Engineer: The target is a MarR family DNA-binding transcriptional regulator from Alphaproteobacteria: MTSAASTPAYVLDEQIGFILRQVSQRHTTIFMTLMGEDLTPTQWAALAKLHQLGPLSQNLLGRHTAMDAATIKGVVDRLTKRGLTATSPDPDDGRRLLVALTPEGEAMVERCLPRAIAITEETLKELSAAERATLTALLQKML

The starting binder is a nanobody, numbered sequentially along its chain: DVQLQASGGGSVQAGGSLRLSCVASQNISGAPVVGWYRQVPGSQRERVALIFLGRISYAGSVEGRFTISRDNAKNSIYLQMNNLKPEDSAVYYCRAFKDKDYWGQGTQVTVSS

Predicted starting complex, target first:
């Protein structure tokens, strides 16, 4: 350990939180450039998860996409206004909303899947296949 | 809690047929979502066939070859798989969403060319 007078005790550029924020900003810029369709990353995540699993309750969709109740509600409301999702009351629990893709939402996801793949490739383009596998494994371990 | 028991998987040659069954431990009549999904190693679980509020839908890759059905009296969900292809090889999972999201343990389907 060096004294405070000769060596910095804290270097912002080396902090994992600062690095993650910058990488996330770069990813978002790539996403907004390549995705089109006026979709945000969270809107895309919701659409993609509904495409994979079919209808989900709104709260379960939030859990699958790491969004709290207020956030997933806002995302679903905007997607529904655009005609990409539809909500219906759960017949067994009227307090619960079931969320499903509309035919337009299904078509949107299918059209956008190649762009989502391109976003991933561009985000990771400086990494070898081995480095990508290692990075993904390490990030998943941190979740 | 509801437990789902999937069965009916096995090995079959391309062009063959299998019928998967999924039996629930409790009444699942009225469940707004029931379906079948599949997963190959290294990939996400993907939907194959679904009944949502009475509407049936299929993944494009299986449409015309697979038929989902539901027998509420037997608490059962079925998947008839005809004209099987090697690409259909996967673990197949049944799903019922009622008060919670319930999944079966999976049944292996292997299609050899």
């Amino acid at each position: 350990m060096t004294s405070a007078a000769s060596t910095p005790a804290y270097v912002l550029d080396e902090q994992i939180g600062f690095i993650l924020r910058q990488v996330s900003q770069r990813h978002t810029t790539i996403f907004m450039t390549l995705m089109g369709e006026d979709l945000t990353p969270t809107q895309w995540a919701a659409l993609a998860k509904l495409h994979q699993l079919g209808p989900l309750s709104q709260n379960l969709l939030g859990r699958h996409t790491a969004m709290d109740a207020a956030t997933i509600k806002g995302v679903v409301d905007r997607l529904t206004k655009r005609g990409l999702t539809a909500t219906s009351p759960d017949p067994d629990d009227g307090r619960r909303l079931l969320v499903a893709l509309t035919p337009e939402g299904e078509a949107m996801v299918e059209r956008c899947l190649p762009r989502a793949i391109a976003i991933t490739e561009e985000t990771l383009k400086e990494l070898s296949a081995a480095e990508r596998a290692t990075l993904t494994a390490l990030l998943q371990k941190m979740l | 809690d509801v437990q789902l028991q999937a069965s009916g998987g096995g090995s079959v040659q391309a062009g063959g047929s299998l019928r998967l069954s999924c039996v629930a431990s409790q009444n699942i009549s009225g469940a707004p979502v029931v379906g079948w999904y599949r997963q190959v190693p290294g990939s996400q679980r993907e939907r194959v066939a679904l009944i949502f509020l009475g509407r049936i839908s299929y993944a494009g890759s299986v449409e015309g070859r697979f038929t989902i059905s539901r027998d509420n009296a037997k608490n059962s969900i079925y998947l008839q798989m005809n004209n099987l292809k090697p690409e259909d090889s996967a673990v197949y999972y049944c799903r019922a969403f009622k008060d919670k999201d319930y999944w079966g343990q999976g049944t292996q389907v292997t299609v050899s060319s």

How does it sit?

Analyst: All structures and outcomes here are unverified predictions from a structural model. The binder's framework residues Tyr37, Gln44, Arg45, Arg47 and Trp103 meet a helix end at target His51, Gln52 and Leu53. CDR1 and CDR2 cover target Pro55, Pro91, Leu98 and Ala100, while CDR3 reaches from the backbone around Pro55 to Leu60, Asp92 and Arg96.

Engineer: How would Pro32→Tyr in CDR1 change the interaction?

Analyst: It is predicted to weaken it greatly. Binder Pro32 rests against target Pro91 and Leu98, whereas the mutant has no reliable placement. Tyrosine may be too large here, or the loop may need proline's rigidity.

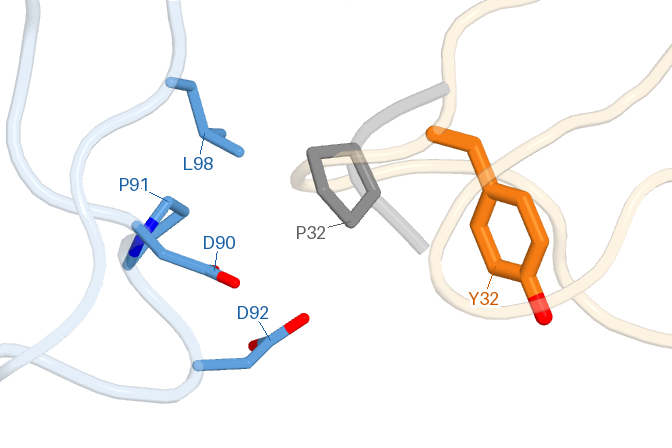
Pro32→Tyr near target Pro91 and Leu98, with the old side chain gray, the new one orange and target residues blue. In every panel, a dashed line is a polar contact in that particular model; the text follows the consensus of the predictions, so the two can differ.

Engineer: How would you characterise the impact of Lys98→Gln in CDR3 on the bound state?

Analyst: The modelled bound state is strongly destabilised. Binder Lys98 forms a salt bridge with target Asp92 and a backbone hydrogen bond to Arg96. The mutant's position is uncertain. Glutamine keeps the backbone groups but lacks the charge, suggesting that the salt bridge matters.

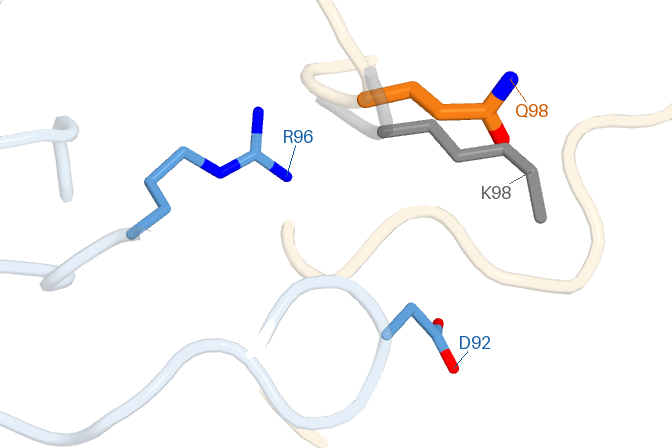
Lys98→Gln with target Asp92 and Arg96.

Engineer: True or false: Arg95→Tyr in CDR3 changes binding very little.

Analyst: False; predicted binding deteriorates sharply. Binder Arg95 hydrogen-bonds to the backbone of target Leu53 and Pro55. Tyrosine's lone hydroxyl probably cannot replace arginine's several donors, and no dependable pose emerges.

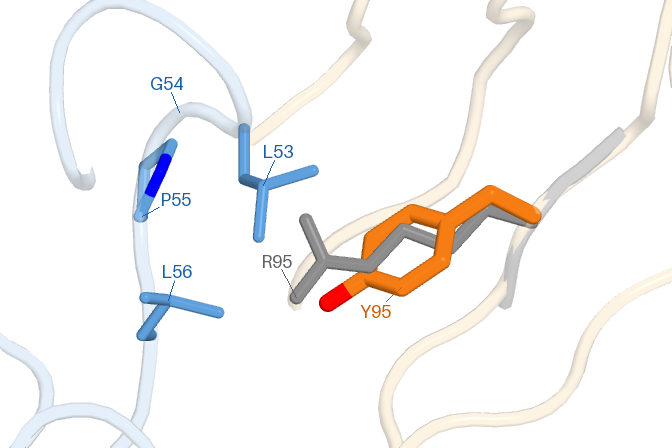
Arg95→Tyr laid onto the parent's pose, with target Leu53, Pro55 and Leu56.

Engineer: Is Phe52→Ala/Lys98→Arg likely to hurt the interaction?

Analyst: Yes, it likely hurts badly. Binder Phe52, in CDR2, covers target Pro55, Leu98 and Ala100. Alanine removes that ring, while arginine keeps the charge that pairs with target Asp92. The mutant does not dock convincingly, but neither substitution can be blamed separately.

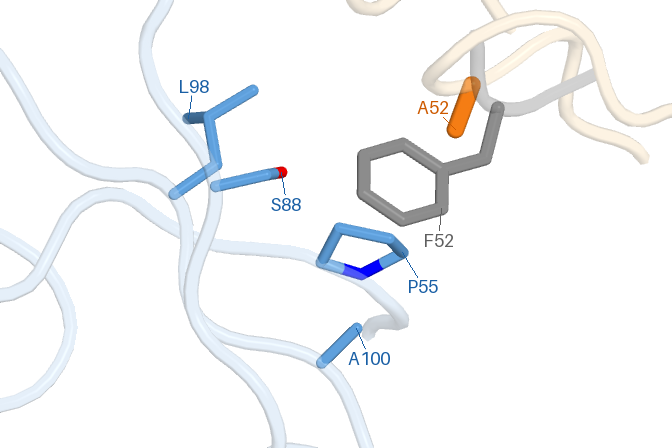
Phe52→Ala with target Pro55, Leu98 and Ala100.

Engineer: Is Val33→Trp in CDR1 deleterious to binding?

Analyst: Yes, it is predicted to be highly deleterious. Binder Val33 touches target Pro55, and with tryptophan the complex has no trustworthy arrangement. The much larger side chain plausibly crowds this spot.

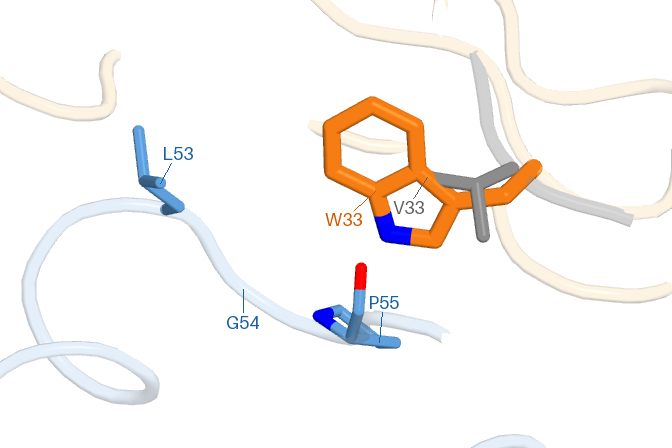
Val33→Trp laid onto the parent's pose, with target Leu53, Gly54 and Pro55.

Engineer: What would Arg95→Pro do to the interaction?

Analyst: It is expected to weaken it severely. Proline cannot donate the hydrogen bonds to target Leu53 and Pro55, and it may distort the base of CDR3. The binder's placement becomes unclear.

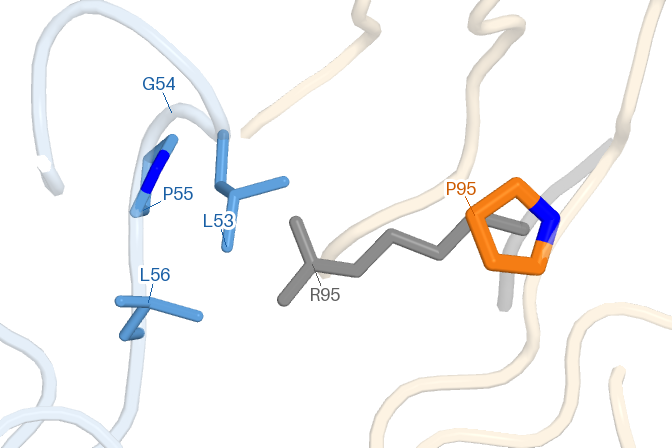
Arg95→Pro laid onto the parent's pose, with target Leu53, Pro55 and Leu56.

Engineer: How does Phe52→Pro affect the bound state?

Analyst: It is greatly destabilised in the prediction, with no settled pose. Proline's small ring probably cannot span target Pro55, Leu98 and Ala100 as phenylalanine does, and it also constrains the backbone.

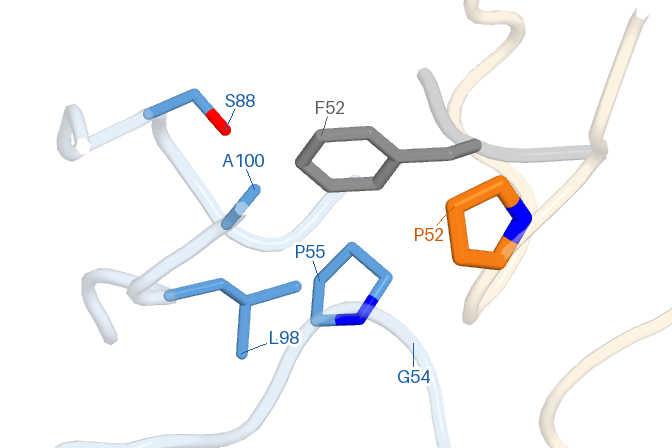
Phe52→Pro with target Pro55, Leu98 and Ala100.

Engineer: True or false: Phe52→Ile leaves binding much the same.

Analyst: False; computed binding falls steeply, and the docking is unreliable. Isoleucine is hydrophobic too, so the patch at target Pro55, Leu98 and Ala100 seems to need the reach or flat face of an aromatic ring.

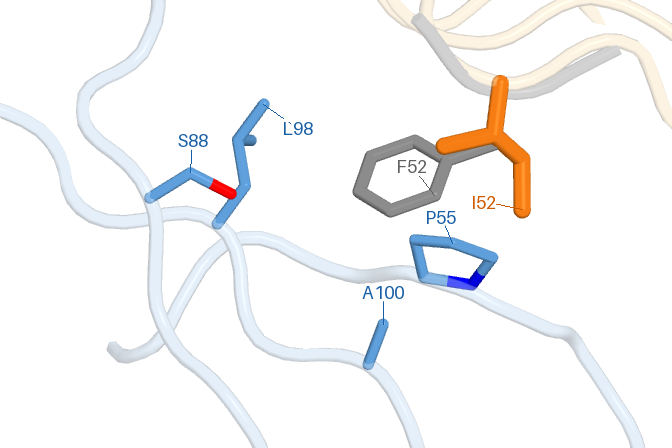
Phe52→Ile laid onto the parent's pose, with target Pro55, Leu98 and Ala100.

Engineer: Is Phe97→Asp/Asp101→Glu in CDR3 likely to harm the interaction?

Analyst: No, it should help. Binder Phe97 lies against target Ser57, Arg96 and Leu98, whereas Asp97 only grazes Pro55 and Leu60. Binder Asp101 touches target Leu60, while the longer Glu101 reaches His64 and hydrogen-bonds to it. Elsewhere, binder Arg47 gains contact with target Gly54, and binder Leu53 with target Leu98. The new hydrogen bond may contribute, but neither substitution is isolated. Both enter the parent sequence.

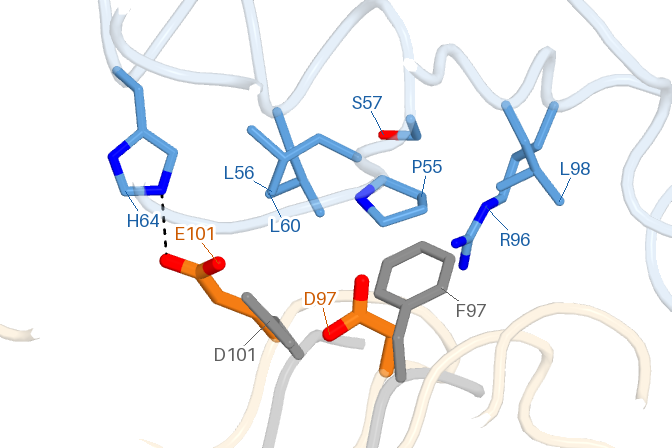
Phe97→Asp/Asp101→Glu with target Ser57, Leu60, His64, Arg96 and Leu98.

Engineer: Is Leu53→Ser in the binder's CDR2 deleterious?

Analyst: Yes, markedly so in the prediction. Binder Leu53 sits against target Pro91 and Leu98. Small, polar serine presumably leaves that nonpolar surface uncovered, and the mutant finds no clear pose.

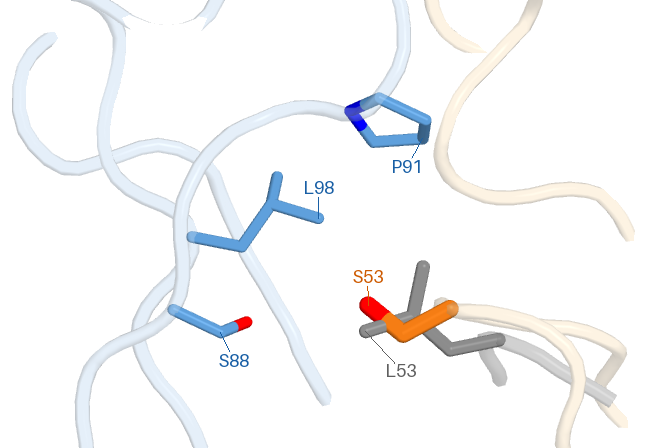
Leu53→Ser with target Ser88, Pro91 and Leu98.

Engineer: How would Leu53→Lys change the interaction?

Analyst: It is predicted to weaken it, though less than serine. Lysine trades the packing against target Pro91 and Leu98 for a hydrogen bond to Ser88. Binder Val33 loses target Pro55, and binder Arg47 loses packing with target Gln52 and Leu53 while gaining a backbone hydrogen bond to Gln52. The polar gains apparently do not repay the lost packing.

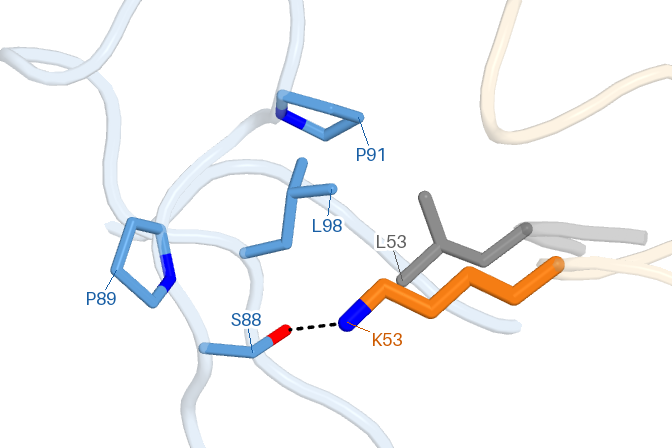
Leu53→Lys with target Ser88, Pro91 and Leu98.

Engineer: What is the impact of Asp99→Gly in CDR3 on the bound state?

Analyst: The modelled bound state is stabilised. Glycine keeps the backbone hydrogen bond to target Arg96, which now also forms a salt bridge with binder Asp97. Binder Arg47 gains a backbone hydrogen bond to target Gln52, although binder Val33, Arg47 and Leu53 each lose some packing. Extra flexibility, or less negative charge, may let the loop settle better. Gly99 joins the parent sequence.

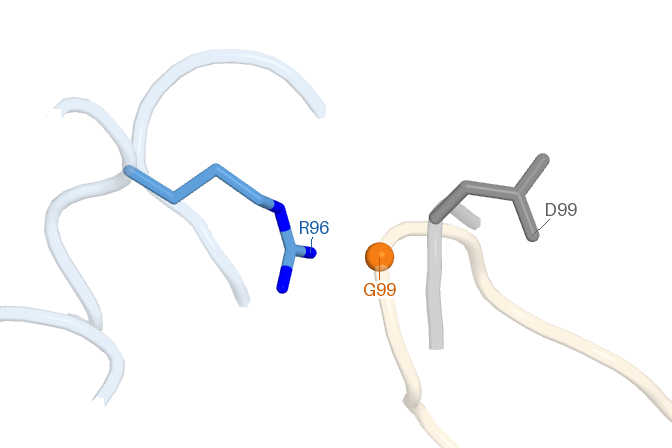
Asp99→Gly with target Arg96.

Engineer: True or false: Leu50→Ile/Arg95→His makes little difference to binding.

Analyst: False; predicted binding deteriorates greatly. In CDR2, binder Leu50 only skims target Leu53, Gly54 and Pro55, and isoleucine sits more firmly on Pro55. His95, however, makes no lasting contact, so arginine's hydrogen bonds are gone. Binder Pro32, Val33 and Lys98 gain packing, while binder Leu53 loses target Pro91. The other mutants at position 95 make histidine the likelier cause, though this pair cannot prove it.

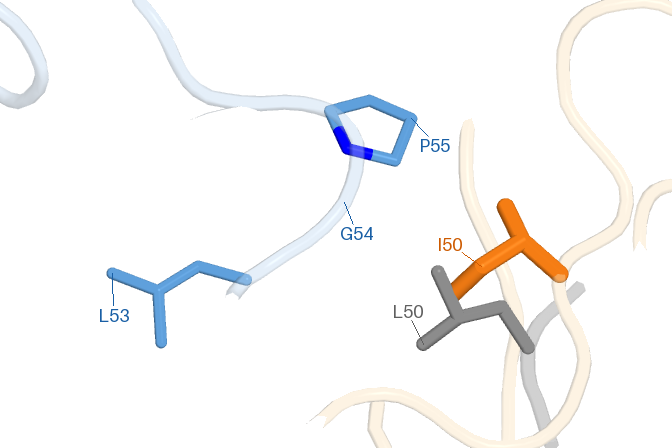
Leu50→Ile with target Leu53, Gly54 and Pro55.

Engineer: Is Arg95→Phe likely to hurt the interaction?

Analyst: Yes, it likely does serious damage, leaving no credible pose. Phenylalanine offers bulk but no side-chain donor for the backbone of target Leu53 and Pro55, so filling the space appears insufficient.

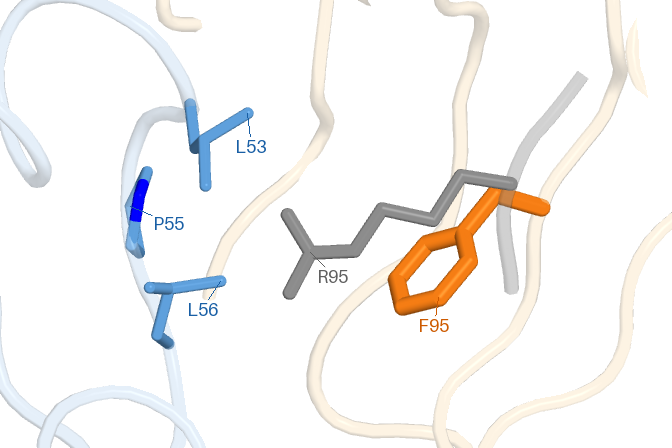
Arg95→Phe with target Leu53, Pro55 and Leu56.

Engineer: Is Gly30→His in CDR1 deleterious to binding?

Analyst: Yes, it is predicted to be. Binder Gly30 just brushes target Asp92, and histidine makes similarly faint contact with Pro91 and Asp92. These contacts do not explain the decline; the loop may prefer glycine's backbone freedom.

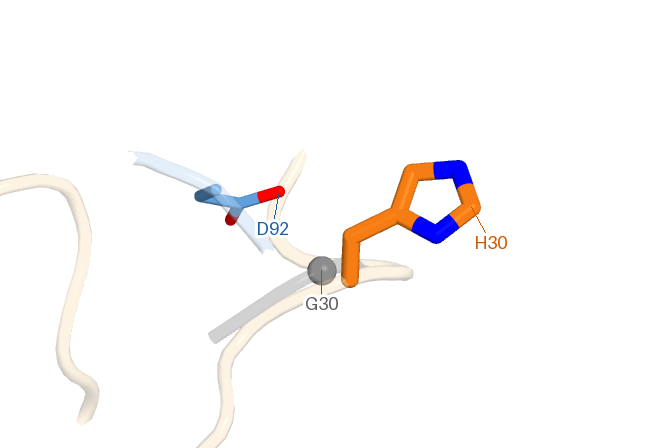
Gly30→His with target Asp92.

Engineer: How would Arg95→Ile alter the interaction?

Analyst: It is expected to weaken it drastically, and the binder has no well-defined position. Short, nonpolar isoleucine cannot make arginine's hydrogen bonds to target Leu53 and Pro55, which is probably the cost.

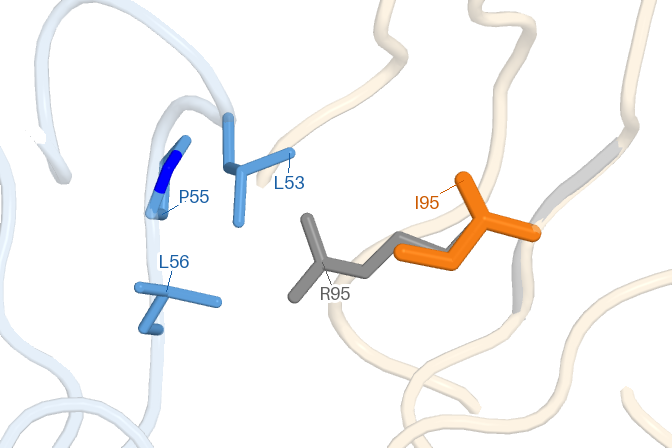
Arg95→Ile laid onto the parent's pose, with target Leu53, Pro55 and Leu56.

Engineer: How would you describe the effect of Asp97→Tyr on the bound state?

Analyst: The computed bound state is stabilised. Binder Asp97 pairs with target Arg96 but also lies near the like-charged Asp90. Tyrosine hydrogen-bonds to both and lays its ring against target Ser57 and Leu98. Binder Pro32 regains target Pro91 and binder Arg47 regains target Leu53, while Gly99 loses its backbone hydrogen bond. Relieving repulsion and adding packing seem to outweigh the lost salt bridge. Tyr97 is carried into the parent sequence.

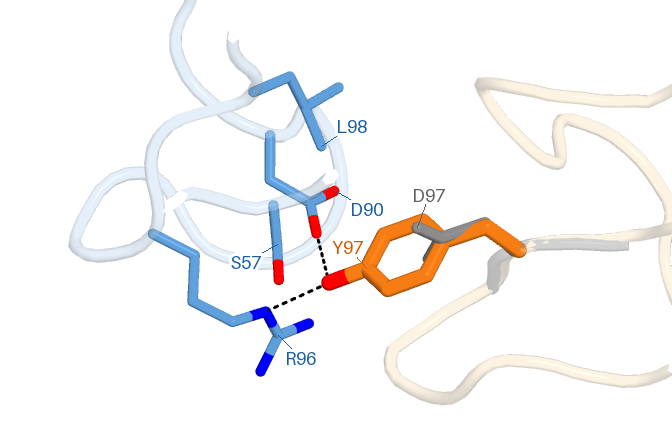
Asp97→Tyr with target Ser57, Asp90, Arg96 and Leu98.

Engineer: True or false: Glu101→Trp hardly changes binding.

Analyst: False; predicted binding drops sharply. In the parent sequence, binder Glu101 rests against target Leu60. Tryptophan might seem a natural partner for leucine, but the mutant cannot be placed reliably. The ring may be too bulky, or the acidic group may matter.

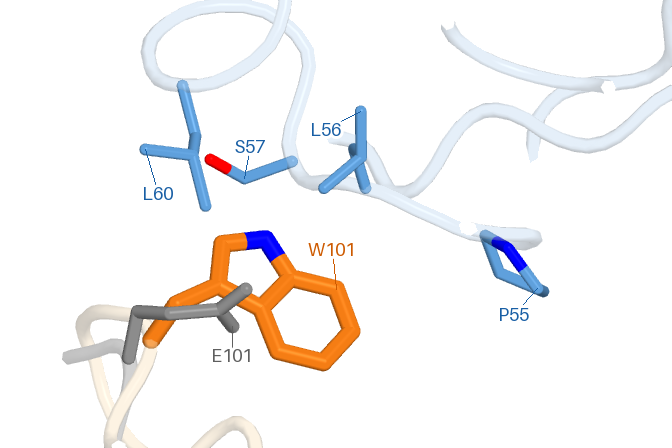
Glu101→Trp laid onto the parent's pose, with target Pro55, Ser57 and Leu60.

Engineer: Which design is best overall?

Analyst: The one carrying Phe97→Tyr/Asp99→Gly/Asp101→Glu relative to the start: DVQLQASGGGSVQAGGSLRLSCVASQNISGAPVVGWYRQVPGSQRERVALIFLGRISYAGSVEGRFTISRDNAKNSIYLQMNNLKPEDSAVYYCRAYKGKEYWGQGTQVTVSS

It is predicted to bind far better than the starting design, with a confidently modelled interface.

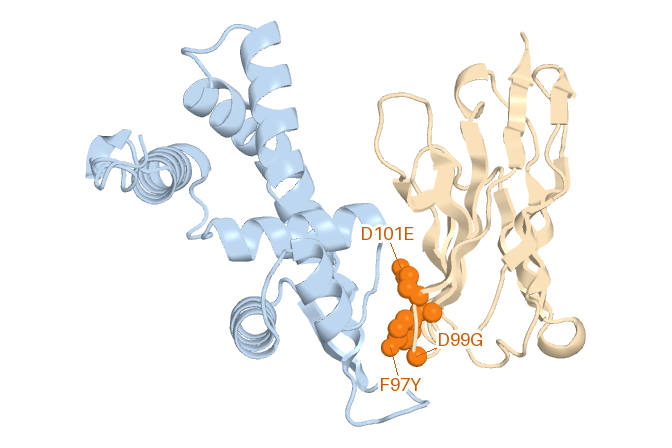
The whole final complex, with the target pale blue, the binder pale orange and side chains that differ from the start as orange spheres.

Engineer: What does this target want from a binder?

Analyst: The predictions favor arginine at binder position 95, donating hydrogen bonds to the backbone of target Leu53 and Pro55, and lysine at 98, pairing with target Asp92. They favor nonpolar cover for target Pro55, Pro91, Leu98 and Ala100, supplied by the binder's compact Pro32, aromatic Phe52 and aliphatic Leu53.

The framework grips the helix end through binder Tyr37, Gln44, Arg45, Arg47 and Trp103, with Arg47 also forming a salt bridge to target Glu106. These residues are never varied, so their importance rests on contacts alone.

The predicted gains come from CDR3. Position 97 suits tyrosine, which both packs and hydrogen-bonds to target Asp90 and Arg96. Glycine suits 99, and glutamate at 101 sits against target Leu60, though its individual benefit is unproven.

The predictions argue against replacing binder Arg95, neutralising Lys98, losing the ring at 52, making 53 polar, leaving an acid at 97 beside target Asp90, or putting large rings at binder positions 30, 32, 33 and 101.